# Tuning an antibody Fv against a Pontibacter indicus thioredoxin

The surface this antibody covers has two main parts: a positively charged helical stretch of lysine and arginine, and a neighbouring patch where a tryptophan-bearing loop runs into the start of another helix. The target is a thiol-disulfide isomerase, or thioredoxin, from Pontibacter indicus.

Target sequence: MPFYFLFLPWLLAFSLALGRSMAQHPQPSEPSIKIGQPVPDVSFSRVLHHPAGTARLSDFRGKLVLIDFWATWCGSCKLALPKLDAIQQEFGDKVQVLLVNSQSTGDTEAKIEKYFDRWRRPDGSRYPLAAAVNDTTLNALFPHQLIPHIVWIAPNGTLHAVTGADELTPEKVRAALKGNRRHTRNHDKP

Starting Fv: VH: QVQLQQSGAELVKPGASVKISCKASGVTFTDFYMNWVKQRPGKGLEWIGQIDADDGDTNYNGKFKGKATLTADKSSSTAYMQLSSLSSEDSAVYFCARDDGTDHTTAFEYWGQGTSVTVSS VL: DIQMTQTTSSLSASLGDRVTISCRASQDINNALNWYQQKPDGTVKLLIYYATTLTSGVPSRFSGSGSGTDYSLTISNLEQEDIATYFCQQVDSLIHTFGGGTKLEIK

Here is the predicted structure of the unmutated complex.
Amino acid sequence: MPFYFLFLPWLLAFSLALGRSMAQHPQPSEPSIKIGQPVPDVSFSRVLHHPAGTARLSDFRGKLVLIDFWATWCGSCKLALPKLDAIQQEFGDKVQVLLVNSQSTGDTEAKIEKYFDRWRRPDGSRYPLAAAVNDTTLNALFPHQLIPHIVWIAPNGTLHAVTGADELTPEKVRAALKGNRRHTRNHDKP
Amino acid sequence: QVQLQQSGAELVKPGASVKISCKASGVTFTDFYMNWVKQRPGKGLEWIGQIDADDGDTNYNGKFKGKATLTADKSSSTAYMQLSSLSSEDSAVYFCARDDGTDHTTAFEYWGQGTSVTVSS
Amino acid sequence: DIQMTQTTSSLSASLGDRVTISCRASQDINNALNWYQQKPDGTVKLLIYYATTLTSGVPSRFSGSGSGTDYSLTISNLEQEDIATYFCQQVDSLIHTFGGGTKLEIK
Repeated sequence: MPFYFLFLPWLLAFSLALGRSMAQHPQPSEPSIKIGQPVPDVSFSRVLHHPAGTARLSDFRGKLVLIDFWATWCGSCKLALPKLDAIQQEFGDKVQVLLVNSQSTGDTEAKIEKYFDRWRRPDGSRYPLAAAVNDTTLNALFPHQLIPHIVWIAPNGTLHAVTGADELTPEKVRAALKGNRRHTRNHDKP
Repeated sequence: QVQLQQSGAELVKPGASVKISCKASGVTFTDFYMNWVKQRPGKGLEWIGQIDADDGDTNYNGKFKGKATLTADKSSSTAYMQLSSLSSEDSAVYFCARDDGTDHTTAFEYWGQGTSVTVSS
Repeated sequence: DIQMTQTTSSLSASLGDRVTISCRASQDINNALNWYQQKPDGTVKLLIYYATTLTSGVPSRFSGSGSGTDYSLTISNLEQEDIATYFCQQVDSLIHTFGGGTKLEIK
């Protein structure tokens, strides 16, 4: 977001060039993406538990992407994490779970890393879920009031669903994958 | 076994400060948040805040910002809460509490015995 | 801040009764709700976490229920040792908040 539009009293010194009135201009939010529409590509500059350490959303094309907005202080988000881990394990290369901690949560990277260092599966192993930290990009694309907030992106890169964590079941994941398989196997006959 | 041992009762004057302690034993002190809870007579429990003893990270209830300051000493496995500018509304029992050592839940399984703070002129 | 309301501050019941204590959140807390028991001597004990999971060692006559904004603790055969004050706590936000408590007395 340009400096020009942030809490203007101390940012007005950076407002140059246009001869506009000093009045605050509301910045338009990005339009909500509708079910079935392409999701714009975005970059994540820091992704824990991901081999490249960074990612673009388009890197996951061909998989059902489950984006989970969460925070380390959110109790119901913590209840959802084992469900997401089980889904990632069951569906393997067909699904990509991506945990997203927005900068607005107030969590630091160090706190997020410590959370995963402490949190273990019942057998003592670490949860290897890919986790984007300090994200600044997705809140505008997917506005939400409550977390956990789950965004389902179809393998072809279109928005499939937006849900709470209660929809995170193997049955719902299979249904989402079958919808895309039906499009692939059904001829687009006129 | 996990034990949280708090310092003894305090009788203090209005406007003074007090620092109460919570010593942990039977658990790795730096693996968890230590929480602090206030209970006034005839009132419920109020969460004051928490501290991660490993790095000093704190989260405060806004009602207690400027009133309570949380610190921790790794070498003695002791968490501290300082209350400043004391008034009669600060007269209460104060508890330390922490979770059971798993980070997938936020539930206070271990509680200290409480420290009574009485503010009187 | 998420406000937690226990509208009943005091409750009297007879031994053997079924008792239900209610707790309401100002917004959906998605089962991130704990129940604590504080005995008359001041000691505090976790009874139930995440709305329905009974803490190890807590008698099975205690149970938790609810969802969204409305939660309940039920004691299904009240015993003398159940004289206590019961607090709910939400842990779904950065600021963890308690209900005002419900004091349970035996008639």

All structures and binding outcomes here come from computation, not measurement. H: and L: mark the binder's heavy and light chains, and unprefixed residues belong to the target. Numbering runs sequentially along each chain rather than following an antibody scheme. Each mutant is built on and compared with the template, meaning the best design so far.

## 1. H:H104F

H:H104, in CDR-H3, rests against W119. For the H:H104F variant, binding probably deteriorates sharply. No reliable pose emerges, but since phenylalanine keeps a flat ring, the missing ingredient may be histidine's polar nitrogens.

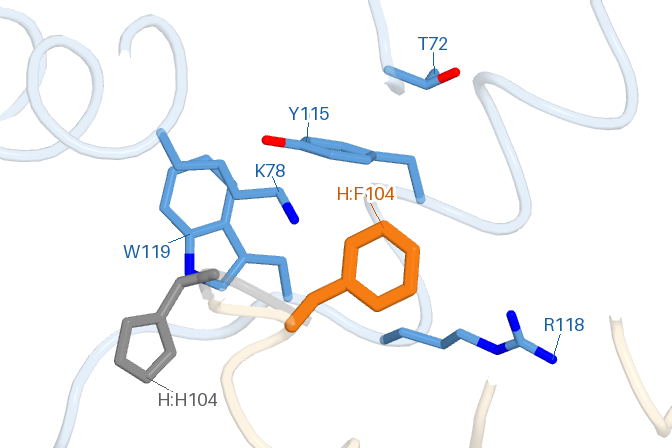
H:H104F near K78, Y115, R118 and W119, with the old side chain in gray, the new one in orange and target residues in blue. Dashes in these pictures mark polar contacts in a single prediction; a bond that most other predictions lack is treated as absent in the text.

## 2. H:T106D and L:D92Q

H:T106 in CDR-H3 hydrogen-bonds to K78, while L:D92 in CDR-L3 hydrogen-bonds to both the backbone and side chain of S76. This mutant should bind much less avidly than the template. Its placement is uncertain, and the pair alone cannot tell us which substitution is responsible.

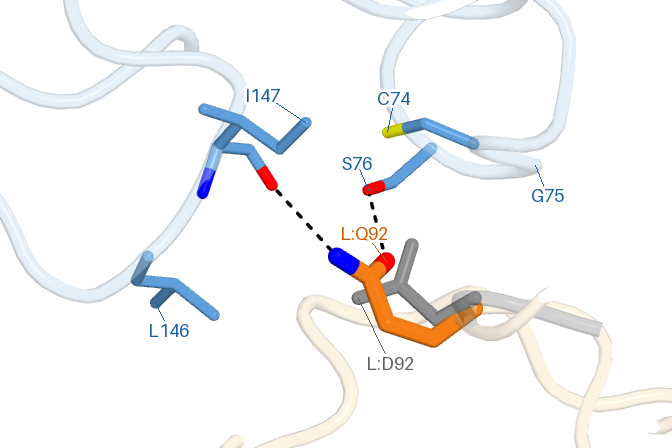
L:D92Q beside C74, G75, S76, L146 and I147.

## 3. L:L94D

L:L94, in CDR-L3, lies against W73. L:L94D yields a binder predicted to grip far less firmly than the template. There is no dependable pose to inspect, but a short, negatively charged side chain is plausibly a poor partner for the tryptophan ring.

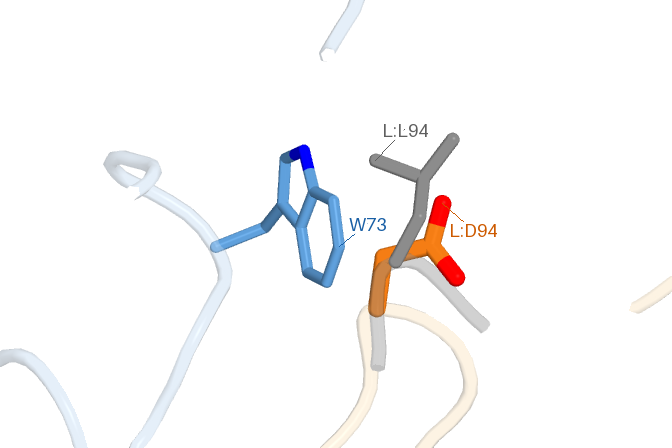
L:L94D next to W73.

## 4. L:D92Q

Here L:D92, the hydrogen-bonding partner of S76, changes alone. Binding probably falls steeply for this variant, and the model settles on no clear arrangement. Glutamine can still hydrogen-bond, but its extra methylene may put the polar group out of register with S76. This substitution could by itself account for mutant 2.

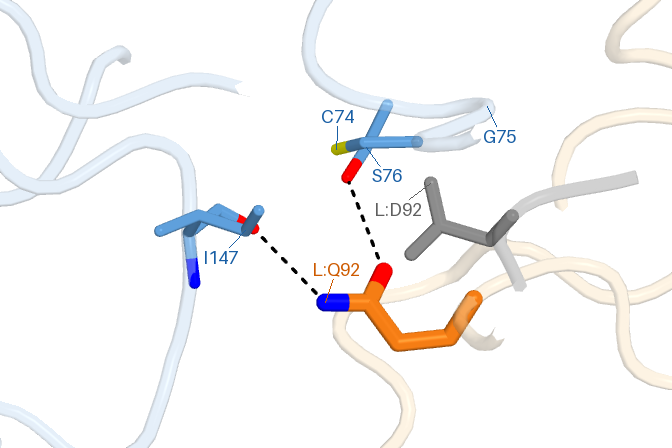
L:D92Q with C74, G75, S76 and I147.

## 5. H:H104I and L:I29N

H:H104 contacts W119, and L:I29 in CDR-L1 only grazes S76. The double mutant should bind far less avidly than the template. Its contacts cannot be read reliably. Isoleucine lacks histidine's polarity, echoing mutant 1, although asparagine might also unsettle CDR-L1.

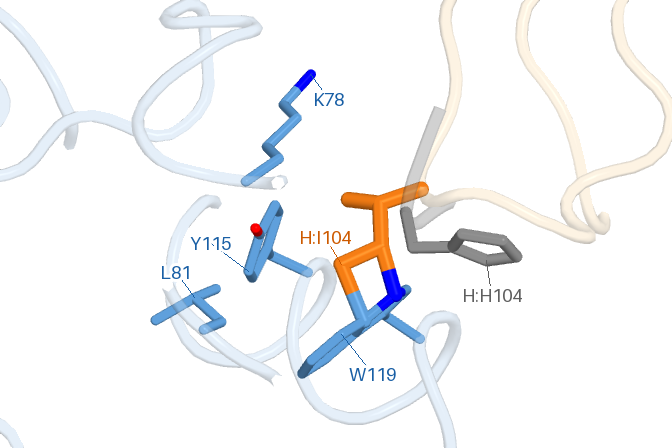
H:H104I among K78, L81, Y115 and W119.

## 6. H:T30E and L:S93M

H:T30 in CDR-H1 hydrogen-bonds to R118 through its backbone, and L:S93 in CDR-L3 brushes W73. Together the substitutions yield a binder expected to hold on much less firmly than the template. No convincing complex results, and the old contacts do not explain why, since neither side chain has an obvious job at the interface.

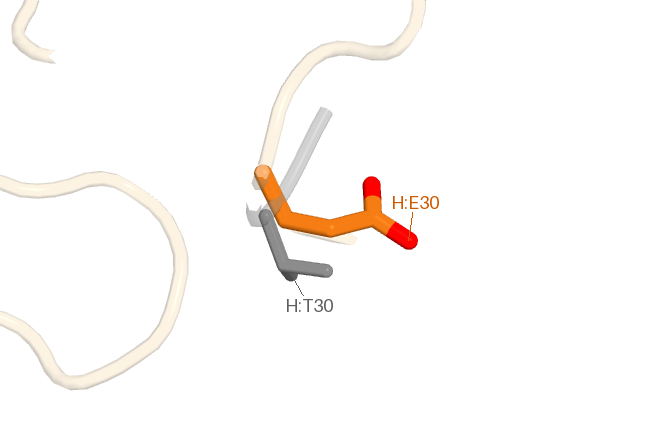
H:T30E, with no target residue close enough to draw.

## 7. H:T105P

H:T105 makes no lasting target contact, but sits in CDR-H3 between the residues that meet W119 and K78. For H:T105P, binding probably worsens greatly. The pose is unresolved. Proline restricts the backbone and removes its amide hydrogen, so it may pull both neighbours out of position.

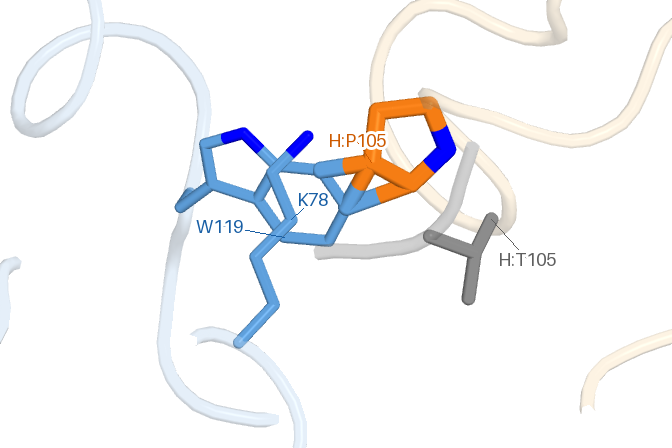
H:T105P near K78 and W119.

## 8. H:T102S and L:L94K

H:T102 in CDR-H3 has no consistent partner on the target, whereas L:L94 leans on W73. This mutant should bind more avidly than the template, and it becomes the new template.

H:S102 still makes no steady contact. L:K94 keeps the W73 packing and adds a hydrogen bond to the backbone of the target's T105. Lysine's long hydrocarbon stem can plausibly stand in for leucine while its amine reaches a carbonyl, neither of which aspartate offers. That makes L:L94K the likelier contributor, though neither substitution is tested alone.

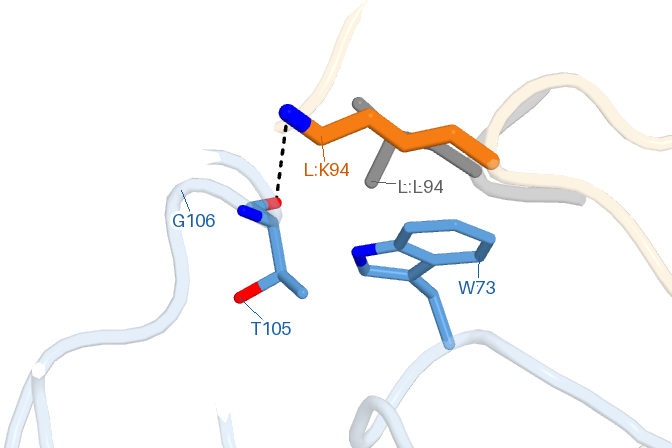
L:L94K with the target's W73, T105 and G106.

## 9. H:D55Y and L:Q27N

H:D55 in CDR-H2 forms a salt bridge with K114, and L:Q27 in CDR-L1 just reaches L146. The pair yields a binder with a far weaker predicted grip than the template. With no trustworthy pose, I suspect the loss of an acid facing K114, but cannot exclude the light-chain change.

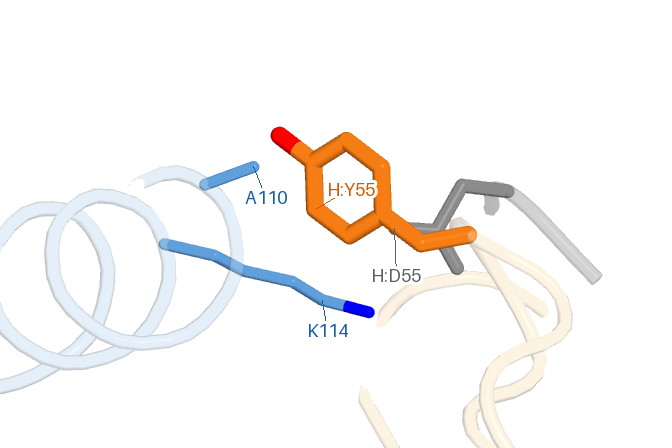
H:D55Y beside A110 and K114.

## 10. H:D52A and L:V91R

H:D52 in CDR-H2 forms salt bridges with K114 and R118, while L:V91 in CDR-L3 shares a backbone-to-backbone hydrogen bond with G75. For this variant, binding probably deteriorates severely. The binding mode is unclear, and either change could be at fault: alanine cannot form salt bridges, and arginine may crowd the close approach to G75.

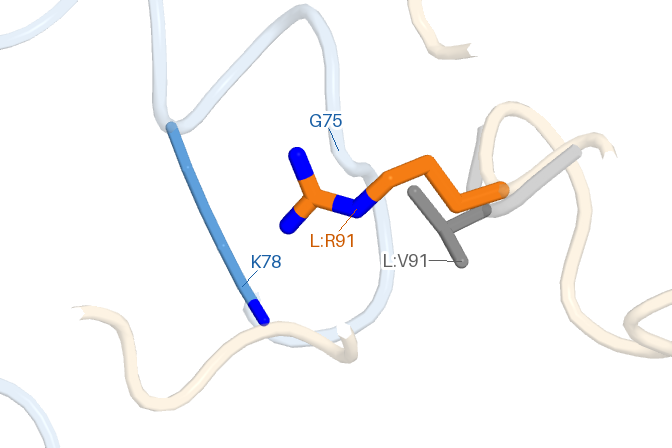
L:V91R near G75 and K78, with the mutant laid onto the earlier design's pose.

## 11. H:D31L and H:D57P

The backbone of H:D31 in CDR-H1 hydrogen-bonds to R118, and H:D57 in CDR-H2 pairs with the charge of K111. The mutant should bind much less avidly than the template. It cannot be placed with confidence. Removing two acids likely weakens attraction to the basic helix, and proline may also distort CDR-H2.

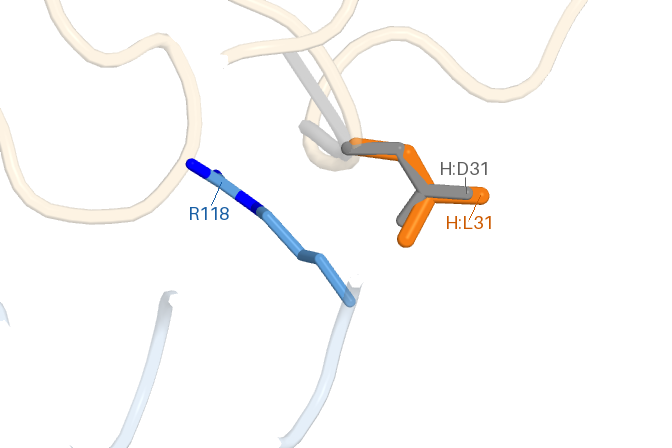
H:D31L near R118, with the mutant superimposed on the earlier design's pose.

## 12. H:D52V and L:Y50H

H:D52 bridges K114 and R118, and L:Y50 in CDR-L2 sits against L79. These substitutions yield a binder computed to grip far less firmly than the template. The geometry is uncertain. Valine, like alanine, removes the charge, while histidine may cover L79 less well than tyrosine does.

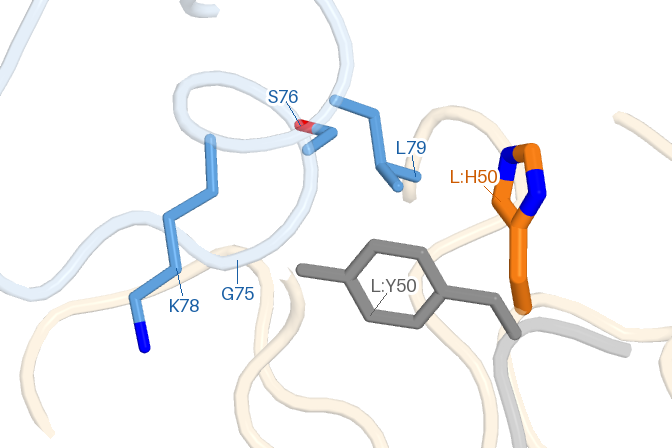
L:Y50H with G75, S76, K78 and L79.

## 13. L:N30V

L:N30, in CDR-L1, nestles against S76. For the L:N30V variant, binding probably drops a long way. Valine still touches S76, and L:D28 even gains packing against L146, so the contacts do not explain the loss. Perhaps this spot suits a polar side chain better than a branched hydrophobic one.

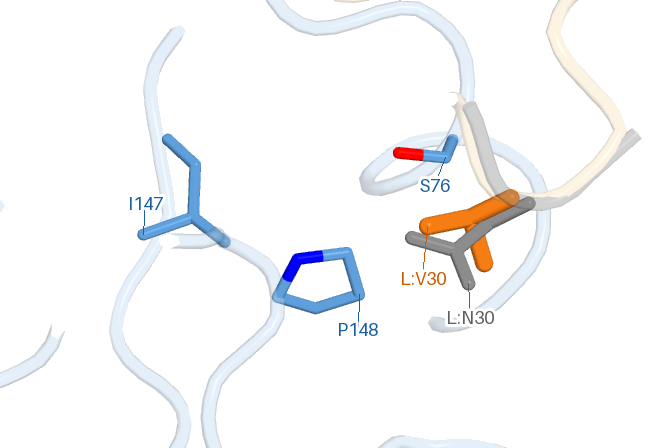
L:N30V beside S76, I147 and P148.

## 14. H:T106D and L:D92N

H:T106 hydrogen-bonds to K78, and L:D92 to S76. This mutant should bind about as well as the template, which stays in place.

H:D106 now forms a salt bridge with K78, and L:N92 keeps the bonds to the backbone and side chain of S76. Elsewhere H:F32 meets R118, L:D28 meets L146, and L:N30 hydrogen-bonds to the I147 backbone, all without a net predicted gain. The contrast with glutamine suggests that length matters at L:92, since asparagine matches aspartate's reach.

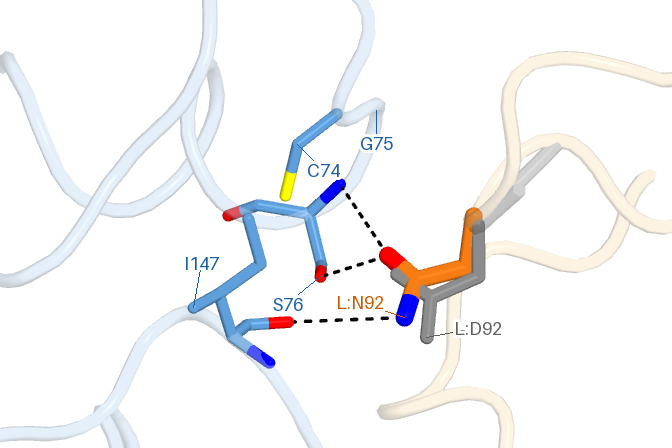
L:D92N with C74, G75, S76 and I147, with the old binder laid onto the new pose.

## 15. H:T106D

This time H:T106, the hydrogen-bonding partner of K78, changes alone. H:T106D yields a binder predicted to grip more firmly than the template, and the substitution is kept.

The hydrogen bond becomes a salt bridge, so better charge pairing with K78 is the likely reason. In hindsight, L:D92N appears to cancel this benefit in mutant 14, and L:D92Q looks like the culprit in mutant 2.

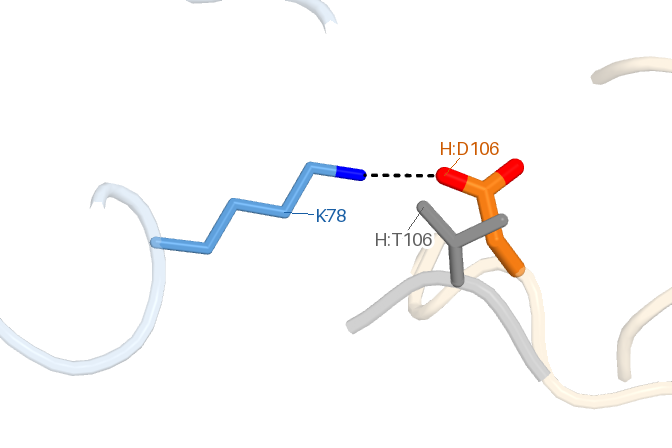
H:T106D next to K78.

## The final design and what the target wants

The best design is mutant 15, carrying H:T102S, H:T106D and L:L94K. It is predicted to bind far better than the starting Fv, with moderate confidence in the modelled interface.

Final Fv: VH: QVQLQQSGAELVKPGASVKISCKASGVTFTDFYMNWVKQRPGKGLEWIGQIDADDGDTNYNGKFKGKATLTADKSSSTAYMQLSSLSSEDSAVYFCARDDGSDHTDAFEYWGQGTSVTVSS VL: DIQMTQTTSSLSASLGDRVTISCRASQDINNALNWYQQKPDGTVKLLIYYATTLTSGVPSRFSGSGSGTDYSLTISNLEQEDIATYFCQQVDSKIHTFGGGTKLEIK

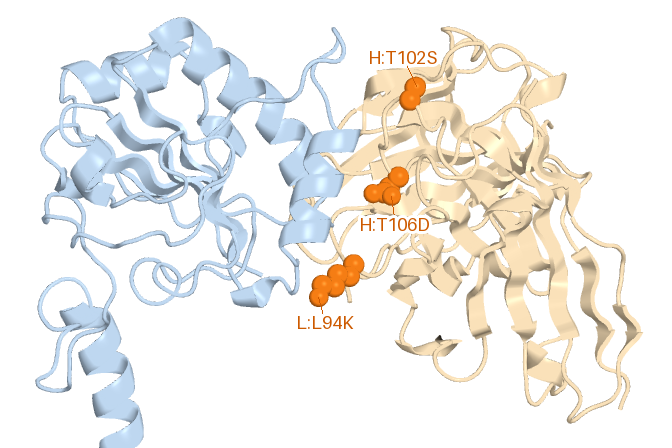
The whole final complex, with the target in pale blue, the binder in pale orange and side chains that differ from the start as orange spheres.

On the heavy chain, the predictions favor acids facing the target's basic residues: H:D52, H:D54, H:D55 and H:D57 against K111, K114 and R118, and H:D106 against K78. Only the last is isolated by a single substitution. R118 is also held by the backbones of H:T30 and H:D31 and by packing from H:F32. Histidine is favored at H:104, where in the final model it lies against R118 and hydrogen-bonds to that residue's backbone, while its own backbone bonds to K78.

On the light chain, the predictions favor a close fit around G75 and S76, with a short polar residue at L:92, preferably aspartate, and asparagine over valine at L:30. L:A32 and the L:V91 backbone complete that fit, and L:Y50 covers L79. At L:94 they favor a side chain long enough to lie along W73, with lysine also reaching the backbone of the target's T105.

They argue against aspartate at L:94, glutamine at L:92, nonpolar replacements at H:104 and proline at H:105. Removing CDR-H2 acids also looks costly, although that evidence comes entirely from double mutants.